Client: A tryptophan sits on a strand of my target, a DUF424 domain-containing protein from Archaea. What suits the site around it?

The target sequence is MNMRKWGRCVLLATCDAELLGKILREGKIVFEVREEFFKGSKVSVDEAIDLMKQSTIVNMVGQNIVGKAIERGLIHPEAVLRISGVPHAQIVKM

The starting minibinder is NEEERERLLIREIIKAVLALISLLGASGSKQALKELIKEVEKSIKEVKDEEFKEVLKRILKEAKKIEKQPDFTWEEVEVIMKILVDYWDKQ

The predicted pose of the binder on its target:
Amino acid sequence: MNMRKWGRCVLLATCDAELLGKILREGKIVFEVREEFFKGSKVSVDEAIDLMKQSTIVNMVGQNIVGKAIERGLIHPEAVLRISGVPHAQIVKM
Amino acid sequence: NEEERERLLIREIIKAVLALISLLGASGSKQALKELIKEVEKSIKEVKDEEFKEVLKRILKEAKKIEKQPDFTWEEVEVIMKILVDYWDKQ
């Protein structure tokens, strides 16, 4: 999990730990779970969900974190993009 | 109203930048950047607020600089995001 503050904007980049640094491929789409964007503190899924509630922008990758965000009503399942079976979702509260 | 429309544009541009960050170094990154440029160019023509229009012009300038390069970095894309976030933060 990586958290950045730009004025009152809080940007949270989070992914399931096993995905960090992985490259996901599906057809023409290539997605890298880039450490420079996602790597920071390791937190539980519940802690990440709590931080999402306080964040302005969230970029999230992985079945565990995306699944929990859906369960807690933070994102709609229809807003989830899947690449190689791995879900991705974004929240922009601006 | 104009404020709500500006907020929707800000959200759309932020989402496009987040997608671009995910594609850094990927085969689709140039196409994603071209789509961002196209959307920003369209927005410049439609926005009436002169301050927001100037913000969009700054974003366009930075995006076109990146488009001319064979590769680009997170730091270069971050510049674009910060321009927009700084404008939003002043509102």

Consultant: Every structure and outcome here is computed, so my verdicts reflect predicted interfaces rather than measured affinities. Each mutant is compared with the parent, the best design so far.

Client: Take binder Ile10 to Phe, Ile14 to Val and Leu23 to Tyr. Both isoleucines touch target Met94, Ile14 also meets Ile57 and Val92, and Leu23 grazes Val30.

Consultant: The set is predicted to be tolerated, without gain, so the parent stays. Phe10 and Val14 keep target Met94, the shorter valine loses Ile57, and Tyr23 reaches Phe31. Gains and losses may cancel.

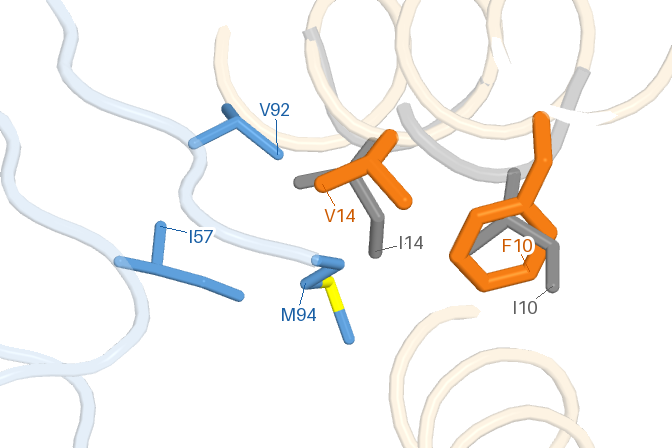
Ile14 to Val and Ile10 to Phe, old side chains gray and new orange, with target Ile57, Val92 and Met94 in blue. Each close-up shows one of several predicted models, with close polar atoms joined by dashes; a bond that most other predictions lack is treated as absent in the text.

Client: What about Arg11 to Met, Leu23 to Lys and Val79 to Thr? Arg11 lies against target Val92 and Met94, hydrogen-bonding to the latter's backbone; Leu23 skims Val30, and Val79 has no lasting contact.

Consultant: This mutant ranks far lower. No reliable binding arrangement emerges, so contacts cannot tell us which replacement is responsible.

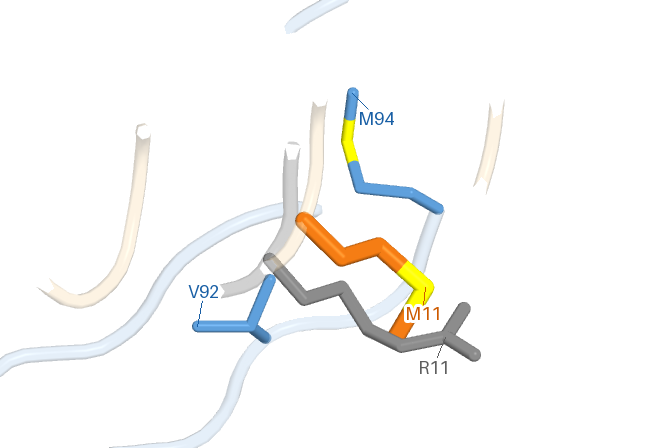
Arg11 to Met beside target Val92 and Met94.

Client: And Arg11 to Asn, Ala26 to Thr and Val85 to Ala? Besides Arg11's contacts, Ala26 touches target Val30, and Val85 touches Trp6 and Cys9.

Consultant: They are predicted to be very damaging, again with no dependable placement. Both mutants lacking Arg11 suffer, which suggests it matters, though neither isolates it.

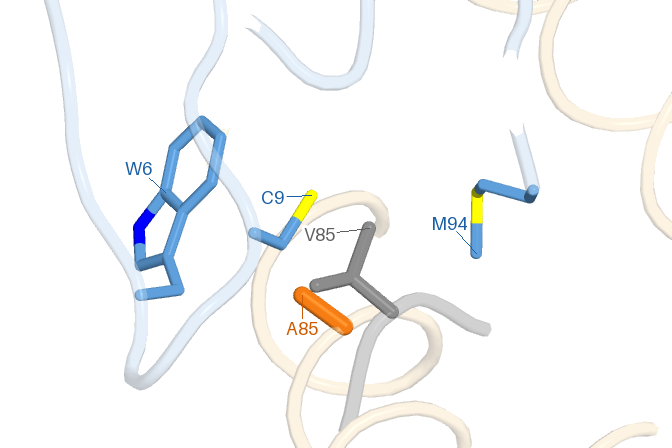
Val85 to Ala with target Trp6, Cys9 and Met94.

Client: Ile13 has no regular partner on the target. What does Ile13 to Lys do?

Consultant: The modelled interaction gets much stronger, and this becomes the parent. Lys13 has no partner either, but the binder shifts: Ala19 and Ser22 hydrogen-bond to target Gln90 and Asn59 respectively, and Lys15 reaches Met94, while Ile10, Arg11 and Ile14 lose some packing. Removing the bulky isoleucine may let the helix settle differently.

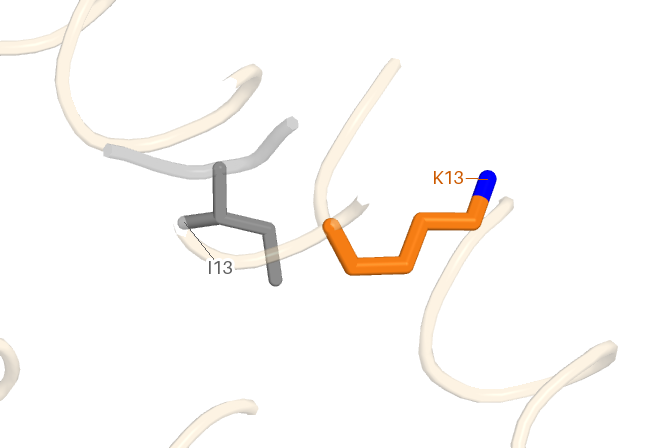
Ile13 to Lys, with the old binder laid onto the new pose and no target residue close enough to draw.

Client: How about Ile14 to Met, where the binder touches target Met94?

Consultant: It ranks about level and is not kept. Methionine maintains that contact, apparently an equivalent hydrophobic partner, and binder Ser22 adds a hydrogen bond to target Gln90.

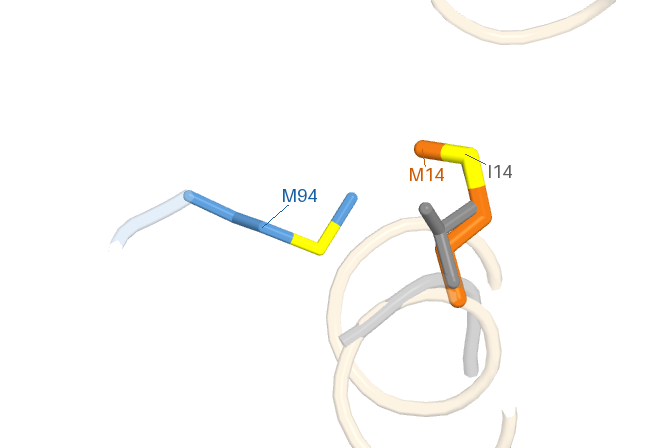
Ile14 to Met next to target Met94.

Client: Suppose Ile14 to Met comes with Trp88 to Tyr and Asp89 to Asn. Trp88 contacts target Arg8, Cys9, Thr56 and Met94; Asp89 touches Gly7 and bonds to Arg8's backbone.

Consultant: This mutant is predicted to bind more tightly, and all three replacements carry forward. Tyr88 preserves the tryptophan's contacts, and Asn89 bonds to the backbone of target Trp6 and Arg8. Binder Ser22 gains bonds to Asn59 and Gln90, and Leu23 meets Phe31. Since Met14 alone changes little, the amide or smaller ring may be helping.

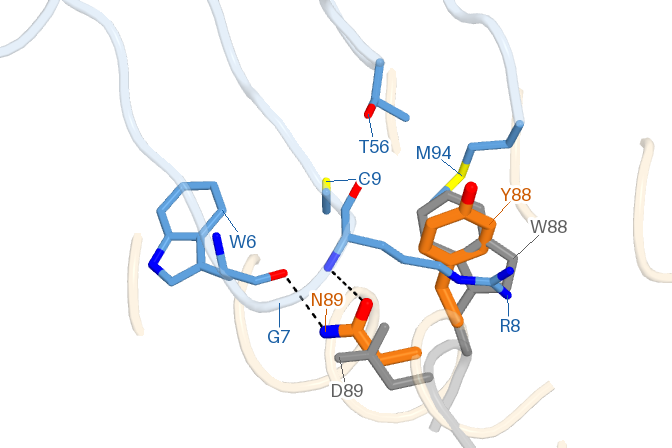
Trp88 to Tyr and Asp89 to Asn among target Trp6, Gly7, Arg8, Cys9, Thr56 and Met94.

Client: Binder Glu78 rests against target Trp6 and hydrogen-bonds to it. What follows from Glu78 to Arg?

Consultant: It is predicted to diminish binding sharply. Arg78 still touches Trp6 but loses the bond, plausibly because arginine cannot accept one from the indole. The recent gains at binder Ser22 and Leu23 also vanish.

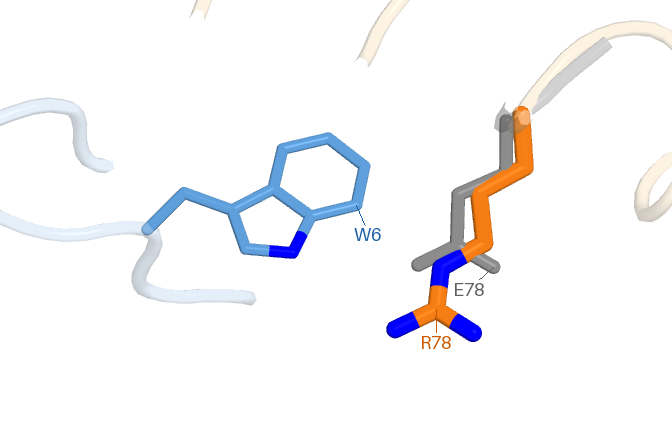
Glu78 to Arg against target Trp6.

Client: Consider Met14 to Leu, Ala26 to Gly and Ser27 to Gly. On the target, Met14 touches Met94, Ala26 touches Phe37 and Phe38, and Ser27 touches Phe31.

Consultant: Predicted binding hardly changes, and the parent stands. Leu14 keeps Met94. The glycines lose the aromatic packing but retain backbone hydrogen bonds with target Arg34 and Glu32, which may matter more.

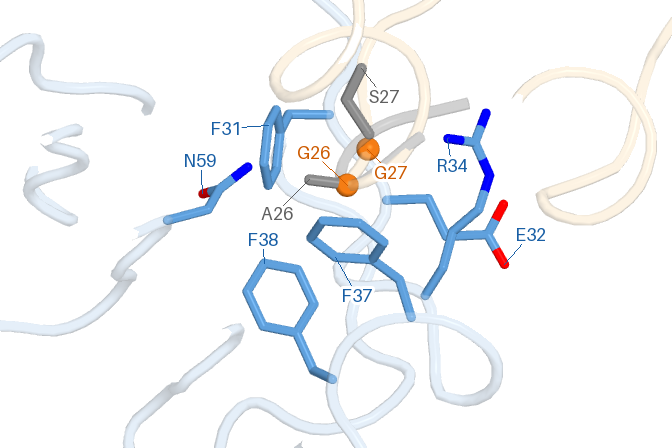
Ala26 to Gly and Ser27 to Gly with target Phe31, Glu32, Arg34, Phe37, Phe38 and Asn59.

Client: And Gln91 to Ser, where the binder's tail brushes target Arg8?

Consultant: That is predicted to be tolerated, but is not adopted. Ser91's backbone bonds to Arg8, perhaps worth little at a mobile chain end.

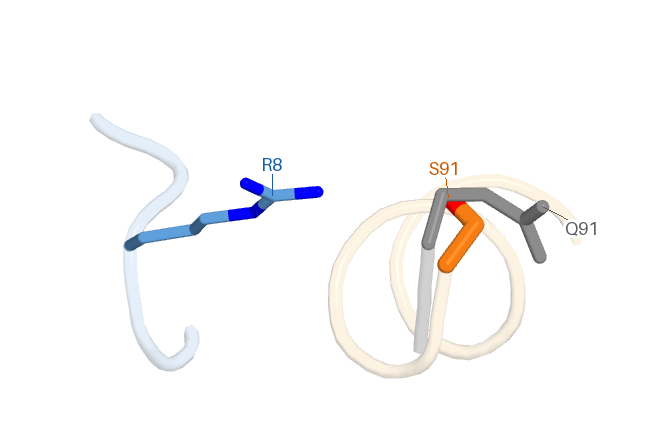
Gln91 to Ser near target Arg8.

Client: What of Lys13 to Ala, which lies off the interface?

Consultant: The ranking barely moves, so Lys13 stays. Alanine makes no steady contact either, suggesting the earlier gain comes from losing isoleucine rather than adding charge.

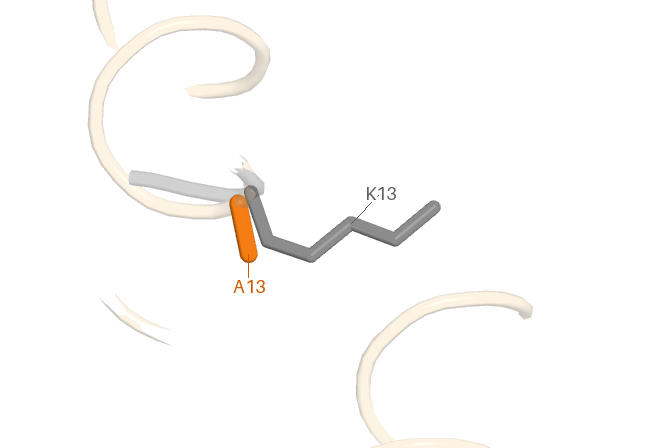
Lys13 to Ala, with no target residue near enough to show.

Client: Binder Leu24 only grazes target Arg34. How does Leu24 to Asp fare?

Consultant: The modelled interaction holds steady, leaving the parent in place. Asp24 also makes only glancing contact, probably too little for the opposite charges to help.

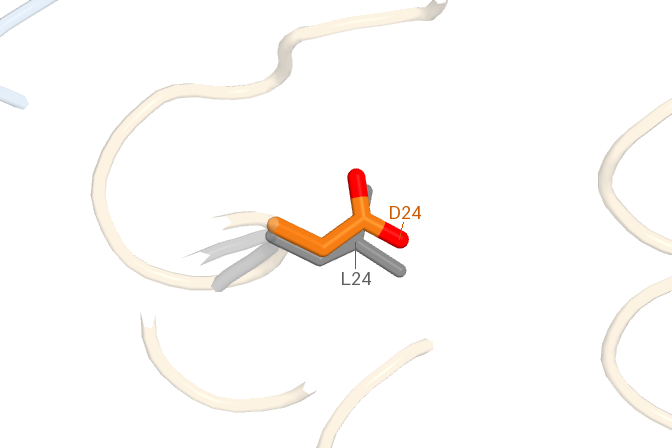
Leu24 to Asp, with no target residue in drawing range.

Client: Take Ala26 to Leu, Phe72 to Asp and Trp74 to Lys. The backbones of Ala26 and Phe72 bond to target Arg34, while Trp74 lies against Arg4, Trp6, Glu36 and Phe37.

Consultant: The mutant is predicted to bind far more weakly, with no trustworthy complex. Leucine might crowd the target's phenylalanines, or lysine might fail to replace the broad indole, but these effects cannot be separated.

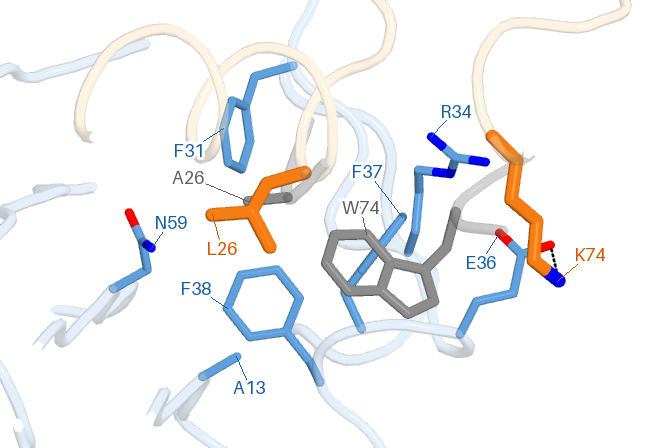
Ala26 to Leu and Trp74 to Lys with target Ala13, Phe31, Arg34, Glu36, Phe37, Phe38 and Asn59.

Client: What about Leu24 to Met, Glu75 to Met and Asn89 to Gln? Leu24 skims target Arg34, Glu75 sits near the like-charged Glu36, and Asn89 bonds to Trp6 and Arg8.

Consultant: Together they rank lower. Neither methionine holds a contact, while Gln89 keeps the bonds and adds packing on target Gly7 and Arg8. Binder Ser22 and Ala26 lose backbone bonds and Tyr88 leaves target Thr56, possibly outweighing any relief of repulsion.

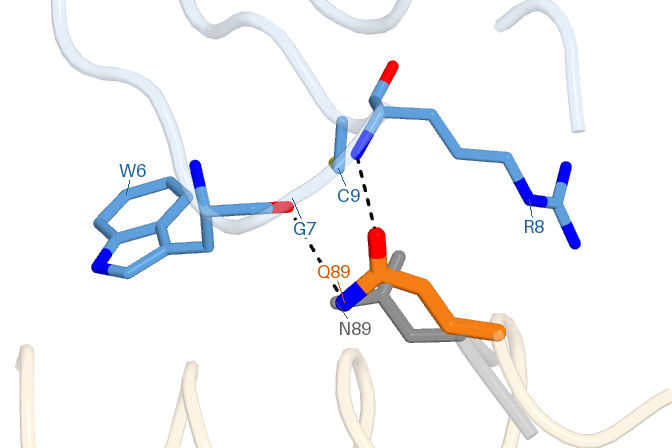
Asn89 to Gln beside target Trp6, Gly7, Arg8 and Cys9.

Client: And Met14 to Leu, Lys15 to Leu and Lys82 to Arg? The first two touch target Met94, Lys15 also meets Val92, and Lys82 lies on Trp6.

Consultant: The modelled interaction gets weaker. Leu15 loses Val92, and binder Ser22 and Leu23 lose contacts too. Leu14 appears in a tolerated mutant, so suspicion leans toward the lysine replacements.

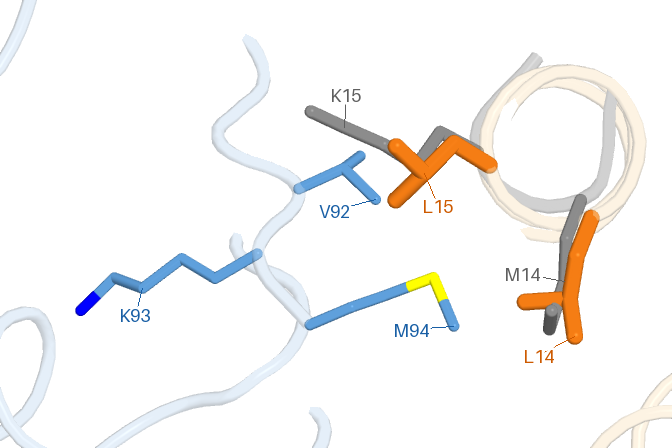
Lys15 to Leu and Met14 to Leu with target Val92, Lys93 and Met94.

Client: Binder Gly25 lightly touches target Arg34 and Phe37. What happens with Gly25 to Gln?

Consultant: It is predicted to be severely damaging. Gln25 bonds to target Arg4 and meets Phe37, but binder Ser22 loses bonds to Asn59 and Gln90, and Leu23 leaves Phe31. The added bulk probably displaces the helix.

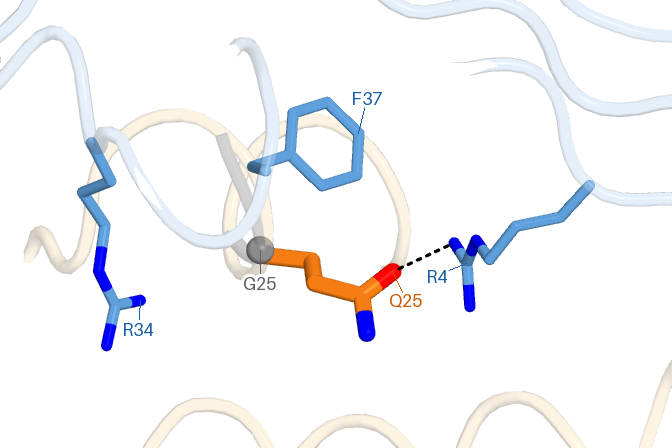
Gln25 replacing Gly25 among target Arg4, Arg34 and Phe37.

Client: How about Leu18 to Ala? The leucine contacts target Ile57 and Met94.

Consultant: That is predicted to be advantageous, and it is kept. Ala18 retains only Met94, while binder Met81 reaches target Ile57 and Leu84 reaches Met94. A smaller side chain may let the fourth helix move closer.

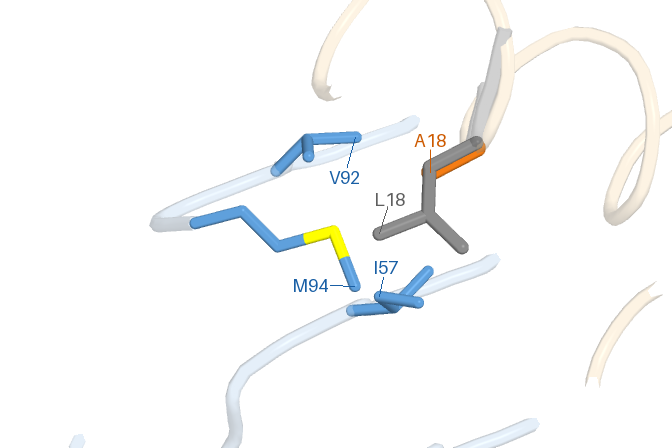
Leu18 to Ala beside target Ile57, Val92 and Met94.

Client: Which design is best overall?

Consultant: The one carrying Ile13 to Lys, Ile14 to Met, Leu18 to Ala, Trp88 to Tyr and Asp89 to Asn. It ranks far higher than the start, with a confidently predicted interface.

Its sequence is NEEERERLLIREKMKAVAALISLLGASGSKQALKELIKEVEKSIKEVKDEEFKEVLKRILKEAKKIEKQPDFTWEEVEVIMKILVDYYNKQ

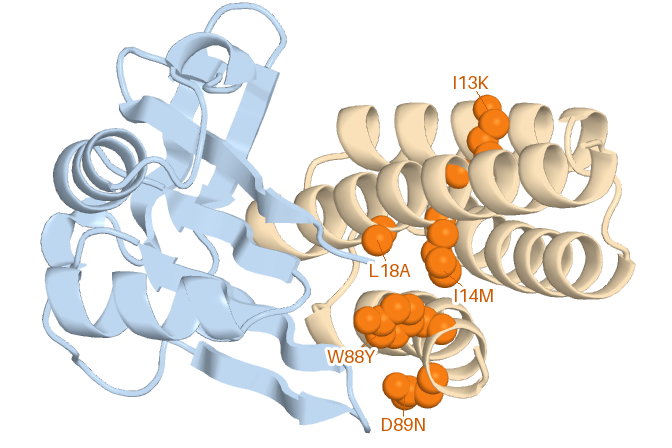
The whole final complex, target pale blue and binder pale orange, with side chains that differ from the start as orange spheres.

Client: So what does this target want?

Consultant: On the binder's first helix, the predictions favor a hydrophobic residue at 14, Lys15 and a small Ala18 around target Met94, with Ser22 hydrogen-bonding to Asn59 and Gln90. They favor small residues at 25 to 27, where the backbone pairs with target Glu32 and Arg34, and lysine or alanine over isoleucine at 13.

On the fourth helix, the favored design surrounds target Trp6 with aromatic Trp74, acidic Glu78, and the hydrocarbon portions of Met81, Lys82 and Val85. Tyr88's ring and Asn89's amide hold the loop around target Arg8.

The predictions argue against arginine at binder position 78 and glutamine at 25, and less certainly against enlarging Ala26 or replacing Arg11 or Trp74. New contacts seem a poor trade when they cost Ser22 its hydrogen bonds.